Side-chain swaps in a minibinder against a C-deglycosylation enzyme beta subunit

A lone arginine stands among the aromatic rings of this site, a positive charge on a surface made largely of tyrosine and phenylalanine. The target was the beta subunit of a C-deglycosylation enzyme from the Terrabacteria group, possibly just one domain of it, and the binder was a helical protein of 78 residues. Nothing was measured: all structures were computed, and each effect on binding was judged from the predicted interface.

Target sequence: MFDAYIISDDGFRNVSKDGKVIGFEYKARLNYYRGIPLSMVDKYELKVNNEPIDRSKIKFSVGEDWFTLDEMETVTKVKWEFGETASVFVEQDGGLPQGAHDLSVEQVLRIAYFPFPLRATITKTLELVG

Starting binder: GPRPLTEEEFERAVELISDFMRYGNEEEIVEVFRKAGWSQGNIDDAMELVKEFAKYPVSKDQVRELVRYFVAMAKVNQ

The predicted pose of the binder on its target:
């Protein structure tokens, strides 16, 4: 719901460390107008070109600290703010090839005022150029 | 793009959505948002959530929160 907002058009890139491409990252957005603690992200799932990414390969950050998806479940003091992009890094030797990729995201938020989880799903084609 | 709702328009949306939970008055709700310049996509997304909320007993404060959410998303999801 308002699904098109949850993937930013900017920031999709391969990530290098010590001269080696160690993975790729994209920018995610919160589809709720108030900041939430990371522990209120009930589900975050990624597919690239319709292939599921192992959740153990995903690291998530809204600031200086990085969390696995499992670690996020207990992070109550760090908030994901409305309008702020989160960095989603995927550990993958060599990253992705240059060119277009389909990113499919399912994002489920626990919102105190909502009587049900707030679910968003979208597939967005982004160009990888670096 | 969409203009801000006035306070009067906001409270009317809250009343109409609250009444929708009981009476199903979709067209009046849609017209408030259409007059504020919302895209059809944003109106459709908002009404999908209104219909989902209608399945549950909700308070007027929850409906106000829902309308605040719609206003915020309509601004950024153009």
């Amino acid at each position: 719901m308002f699904d098109a907002y949850i993937i930013s058009d900017d920031g999709f890139r391969n990530v290098s460390k010590d001269g080696k491409v160690i993975g790729f990252e994209y920018k995610a957005r919160l589809n709720y107008y108030r900041g939430i603690p990371l522990s209120m992200v009930d589900k975050y799932e990624l597919k690239v070109n319709n292939e599921p990414i192992d959740r153990s390969k995903i690291k998530f950050s809204v600031g200086e600290d990085w969390f696995t998806l499992d670690e996020m479940e207990t992070v109550t003091k760090v908030k994901w703010e409305f309008g702020e992009t989160a960095s989603v890094f995927v550990e993958q030797d060599g990253g992705l090839p240059q060119g277009a990729h389909d990113l499919s995201v399912e994002q489920v938020l626990r919102i105190a005022y909502f009587p049900f989880p707030l679910r968003a799903t979208i597939t967005k084609t982004l160009e990888l150029v670096g | 793009g969409p203009r801000p709702l006035t306070e009067e328009e906001f409270e009317r949306a809250v009343e109409l959505i609250s009444d929708f939970m009981r009476y199903g008055n979709e067209e009046e709700i849609v017209e408030v948002f259409r007059k504020a310049g919302w895209s059809q996509g944003n109106i459709d997304d908002a009404m999908e959530l209104v219909k989902e909320f209608a399945k549950y007993p909700v308070s007027k404060d929850q409906v106000r929160e829902l309308v605040r959410y719609f206003v915020a998303m309509a601004k950024v999801n153009q």

In the starting model, the binder's third helix and the loop after it ran from the target's Met1 and Phe2 to its Phe114, Pro115 and Phe116. The fourth helix lay against the target's Tyr113, the loop from Asn31 to Arg34, and Tyr5 and Phe82. Every swap was made on the binder, and each candidate was compared with the working design, the best one up to that point.

1. In the E65F variant, the bond with the target was predicted to be far weaker than in the working design. Glu65, on the fourth helix, had formed a salt bridge with the target's Arg34, hydrogen-bonded to Tyr32 and Tyr33, and rested against Tyr113. Phenylalanine only grazed Tyr33 and Arg34. Despite the aromatic surroundings, this spot appeared to need a polar partner, and a ring could replace neither the charge nor the hydrogen bonds. Glu65 stayed.

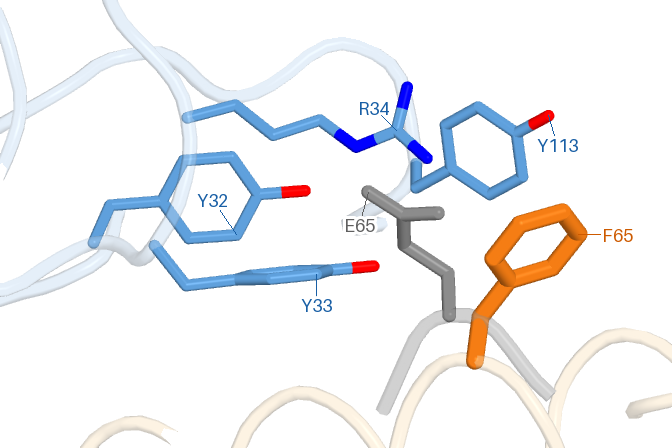
E65F beside the target's Tyr32, Tyr33, Arg34 and Tyr113, with the old side chain in gray, the new one in orange and target residues in blue. In every panel, a dashed line is a polar contact in that particular model; the description keeps to bonds found in a majority of the models.

2. The variant carrying D45E, A72F and V76L behaved in the model as a severely compromised binder. On the fourth helix, Phe72 kept alanine's partners, the target's Tyr33 and Phe82, and Leu76 kept valine's, Tyr5 and Phe82. On the third helix, Glu45 lost aspartate's contact with the target's Phe2, and the binder's Asn42 and Leu49 also came away from that ring. The added bulk may have pried the surfaces apart, although no single swap could be blamed. None was kept.

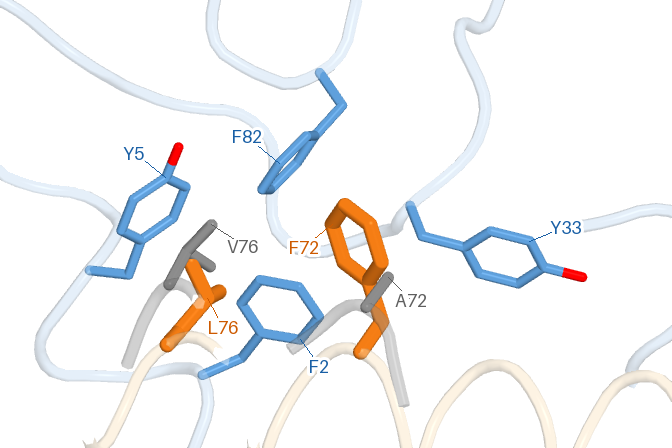
A72F and V76L with the target's Phe2, Tyr5, Tyr33 and Phe82.

3. When D19E, D45S and F70L were introduced into the working design, predicted binding improved. Position 19, on the first helix, had no lasting target contact as either acid. Ser45 and Leu70 both lay against the target's Phe2, as their predecessors had. The binder's Tyr69 gained a hydrogen bond to the target's Asn31, while Leu49 lost Met1 and Phe2, and Leu66 lost Phe114. Smaller neighbours and one less charge may have suited the Phe2 ring, but the credit could not be divided. All three swaps were carried forward.

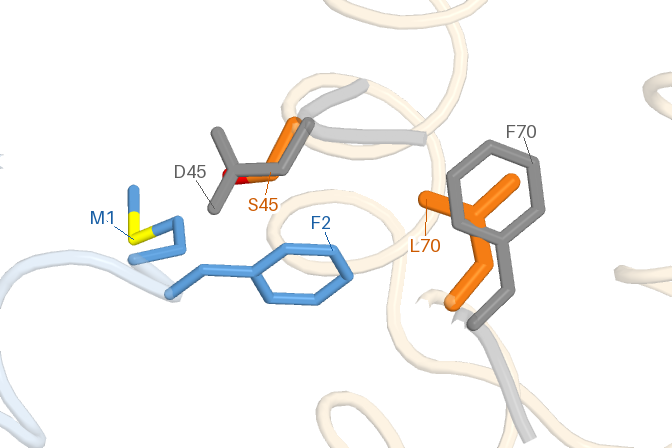
D45S and F70L near the target's Met1 and Phe2.

4. F53W, E65S and Y69F together likely made a much looser binder than the working design, according to the prediction. Trp53 covered the same target stretch as phenylalanine, Phe114 to Phe116. Ser65, short and uncharged, gave up the Arg34 salt bridge and the hydrogen bonds to Tyr32 and Tyr33. Phe69, lacking a hydroxyl, lost the hydrogen bond to the target's Asn31 and also left Phe2. The missing polar links were a plausible cause, and the set was dropped.

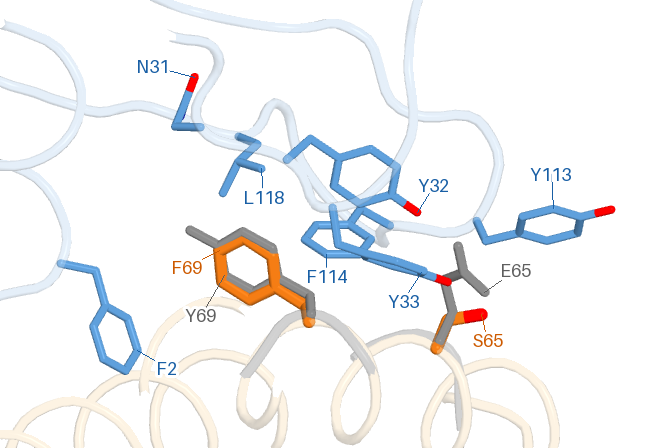
Y69F and E65S among the target's Phe2, Asn31, Tyr32, Tyr33, Tyr113, Phe114 and Leu118.

5. My guess from the model was that M21A strengthened binding. Neither methionine nor alanine at this first-helix position made steady contact with the target. The binder's Leu66 did regain the target's Phe114, so the smaller residue may have let the helices settle differently, but the contacts offered no direct explanation. Ala21 joined the working design.

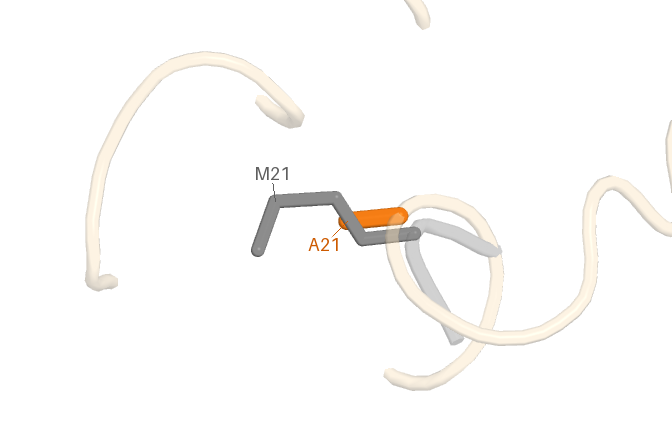
M21A, with no target residue close enough to be drawn.

6. The N42F variant was expected to lose affinity for the target. Asn42, on the third helix, had touched the target's Phe2, and phenylalanine did the same without finding another partner. Elsewhere the binder's Asn77 gained a hydrogen bond to the Phe2 backbone, but Met73 left the target's Tyr5 and Leu66 left Phe114. A large ring here perhaps shifted the fourth helix. Asn42 was retained.

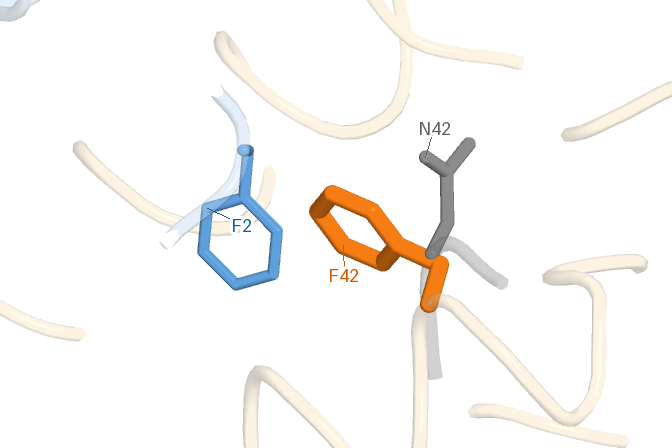
N42F next to the target's Phe2.

7. In the variant with S45G, F53Y and E65R, the computed bond with the target was far weaker than in the working design. By now Ser45 was hydrogen-bonded to the backbone of the target's Phe2, and glycine lost that bond and hardly reached the residue. Tyr53 kept phenylalanine's partners. Arg65 still touched the target's Tyr113, but it lost the tyrosine hydrogen bonds and put a positive charge close to Arg34. Repulsion was an obvious suspect, though not separable in this candidate, which was set aside.

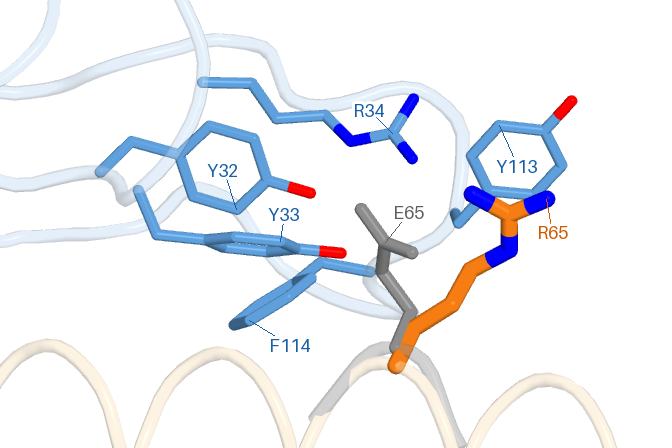
E65R with the target's Tyr32, Tyr33, Arg34, Tyr113 and Phe114.

8. The variant combining S45N, Y56L and Y69F behaved as a badly compromised binder in the prediction. Asn45 hydrogen-bonded to the backbone of the target's Met1 instead of Phe2. Leu56, in the loop after the third helix, still met the target's Pro115 and Phe116, but without an aromatic face. Phe69 kept most of tyrosine's packing and again lost Asn31. Any of the three might have contributed, and none was adopted.

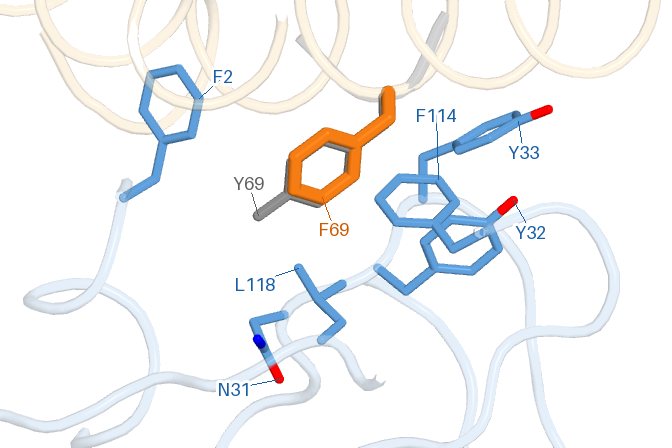
Y69F among the target's Phe2, Asn31, Tyr32, Tyr33, Phe114 and Leu118.

9. When N77F was introduced into the working design, modelled binding declined. Asn77, just past the fourth helix, had only brushed the start of the target chain. Phenylalanine settled against the target's Met1, Phe2, Ala4 and Tyr5, while the binder's Leu66 lost Phe114. The contacts did not readily explain the decline, and they showed that touching more of the target need not help. Asn77 stayed.

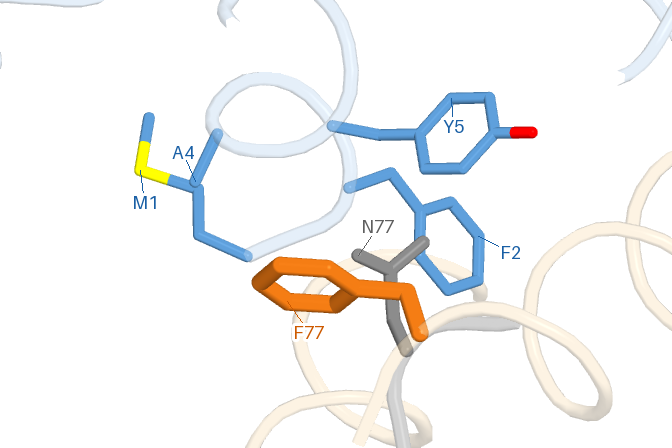
N77F against the target's Met1, Phe2, Ala4 and Tyr5.

10. Y56I likely made the binder much looser than the working design, as modelled. Isoleucine reached the same target residues as tyrosine, Pro115 and Phe116, but the binder's Gln62 stopped packing against Tyr113 and Leu66 left Phe114. Flat aromatic rings stack well on proline, and a branched aliphatic side chain probably supported this loop less well. That reading also fitted the leucine in candidate 8. Tyr56 was kept.

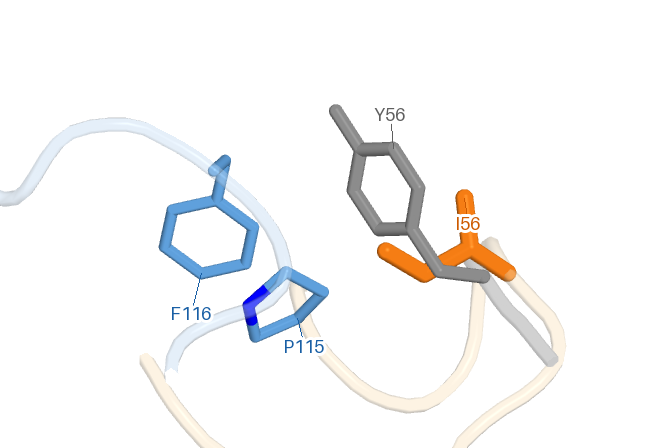
Y56I beside the target's Pro115 and Phe116.

11. My guess from the computation was that S45D, F53W and M73F together weakened binding greatly. Asp45 preserved the hydrogen bond to the target's Phe2 backbone, and Trp53 preserved the contacts with Phe114, Pro115 and Phe116. On the fourth helix, Met73 had lain among the target's Phe2, Tyr5 and Phe82, and phenylalanine extended this to Asn31, Tyr32 and Tyr33. The larger rings may have crowded the interface, but the contacts did not identify a cause. The working design was unchanged.

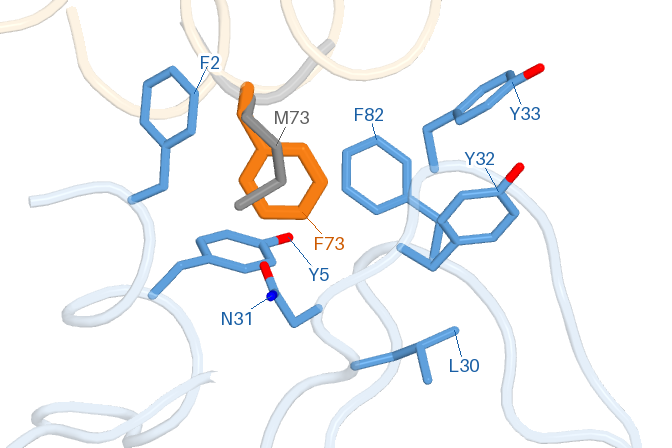
M73F among the target's Phe2, Tyr5, Leu30, Asn31, Tyr32, Tyr33 and Phe82.

12. The variant with S45L, D61V and L66V was predicted to lose a great deal of affinity. Leu45 lay against the target's Met1 and Phe2 but could not make serine's hydrogen bond. Val61 met the target's Tyr113, which aspartate had only skimmed, and Val66 still reached Phe114. Both valines sat in the fourth helix, where their branching close to the backbone may have been destabilizing. The effects could not be separated, and all three swaps were discarded.

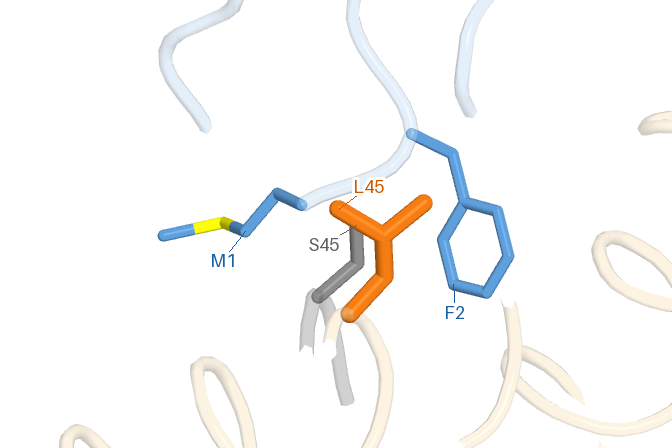
S45L with the target's Met1 and Phe2.

13. In the variant with S45D, E52R and F53M, the modelled bond with the target was weaker than in the working design. Asp45 kept serine's interactions with the target's Phe2, and Arg52 rested on Phe116 as glutamate had. Met53 held on to the target's Phe114 and Phe116 but lost Pro115. Giving up another ring against that proline might have mattered, as might the charge restored at position 45. This set was not carried forward.

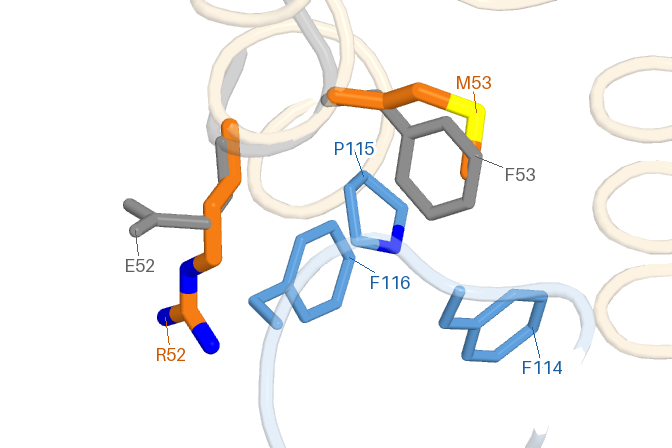
F53M and E52R beside the target's Phe114, Pro115 and Phe116.

14. Variant E52R behaved in the model as a binder about equivalent to the working design. Both side chains lay against the target's Phe116, suggesting that their carbon stems made the contact and the charge mattered little. This pointed toward S45D or F53M as the source of the loss in candidate 13. Glu52 remained.

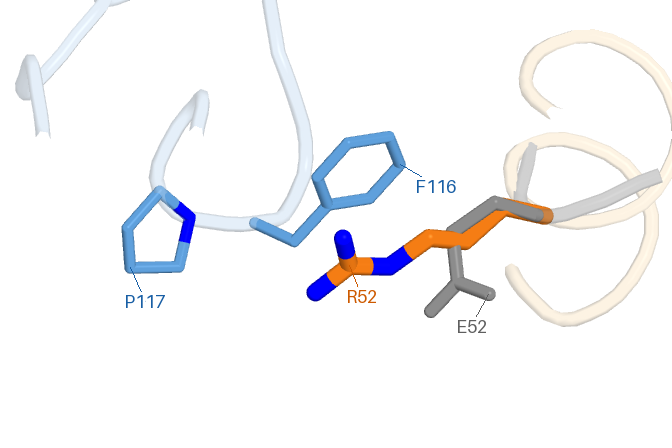
E52R near the target's Phe116 and Pro117.

15. When E65R alone was introduced into the working design, predicted binding declined steeply. The salt bridge to the target's Arg34 became a close approach of like charges, and the hydrogen bonds to Tyr32 and Tyr33 vanished. This swap was therefore enough to produce a loss like that of candidate 7. Together with the phenylalanine and serine variants, it suggested that the position needed glutamate's negative charge and hydrogen bonding. Glu65 was retained.

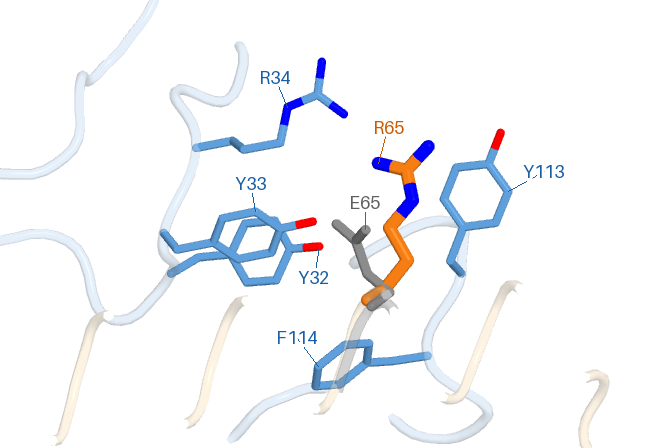
E65R facing the target's Tyr32, Tyr33, Arg34, Tyr113 and Phe114.

16. L49Y likely left the binder neither tighter nor looser than the working design, by prediction. Leu49, on the third helix, had touched the target's Phe116, and tyrosine added Phe2 and Leu118. However, the binder's Tyr69 lost Phe2, and Glu65 no longer packed against Tyr32. The ring seemed to redistribute contacts without a net gain, so Leu49 stayed.

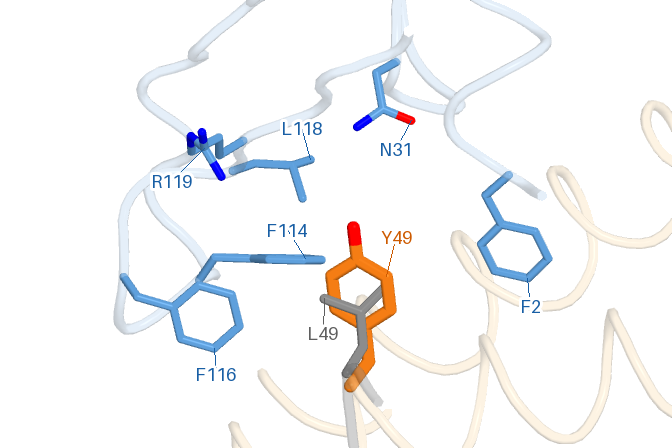
L49Y with the target's Phe2, Asn31, Phe114, Phe116, Leu118 and Arg119.

The best design overall was candidate 5, carrying D19E, M21A, D45S and F70L. It was predicted to bind far better than the starting design, with a confidently modelled interface.

Final binder: GPRPLTEEEFERAVELISEFARYGNEEEIVEVFRKAGWSQGNIDSAMELVKEFAKYPVSKDQVRELVRYLVAMAKVNQ

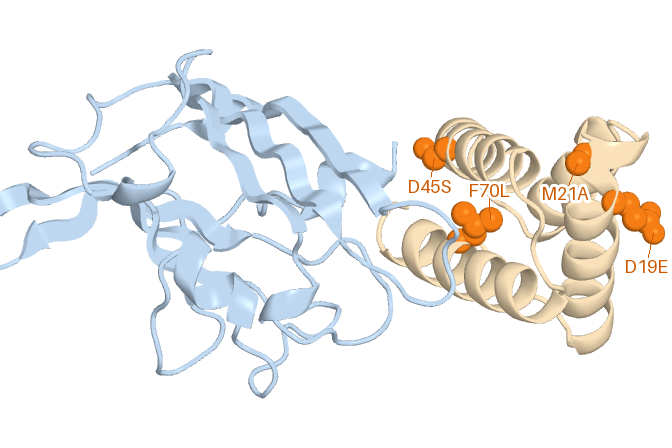
The whole final complex, with the target in pale blue, the binder in pale orange and the side chains that differ from the start as orange spheres.

For this target, the predictions favored a few well-placed polar groups within close aromatic packing. The clearest preferences were for glutamate at binder position 65, paired with the target's Arg34, Tyr32 and Tyr33, and for tyrosine at 56, against Pro115 and Phe116. The best design also placed Phe53 on the target's Phe114 to Phe116, Gln62 at the Tyr113 backbone, and Tyr69 in the centre with a hydrogen bond to Asn31, although none of these was tested alone. Modest side chains, Asn42, Ser45 and Leu70, surrounded the target's Phe2, while Ala72, Met73 and Val76 covered the patch around Tyr5 and Phe82. Position 52 tolerated either charge, and position 49 either leucine or tyrosine. The predictions argued against a positive or nonpolar residue at 65, a branched aliphatic one at 56, and phenylalanine at 42 or 77, and they gave no encouragement to extra bulk at 53, 72, 73 or 76.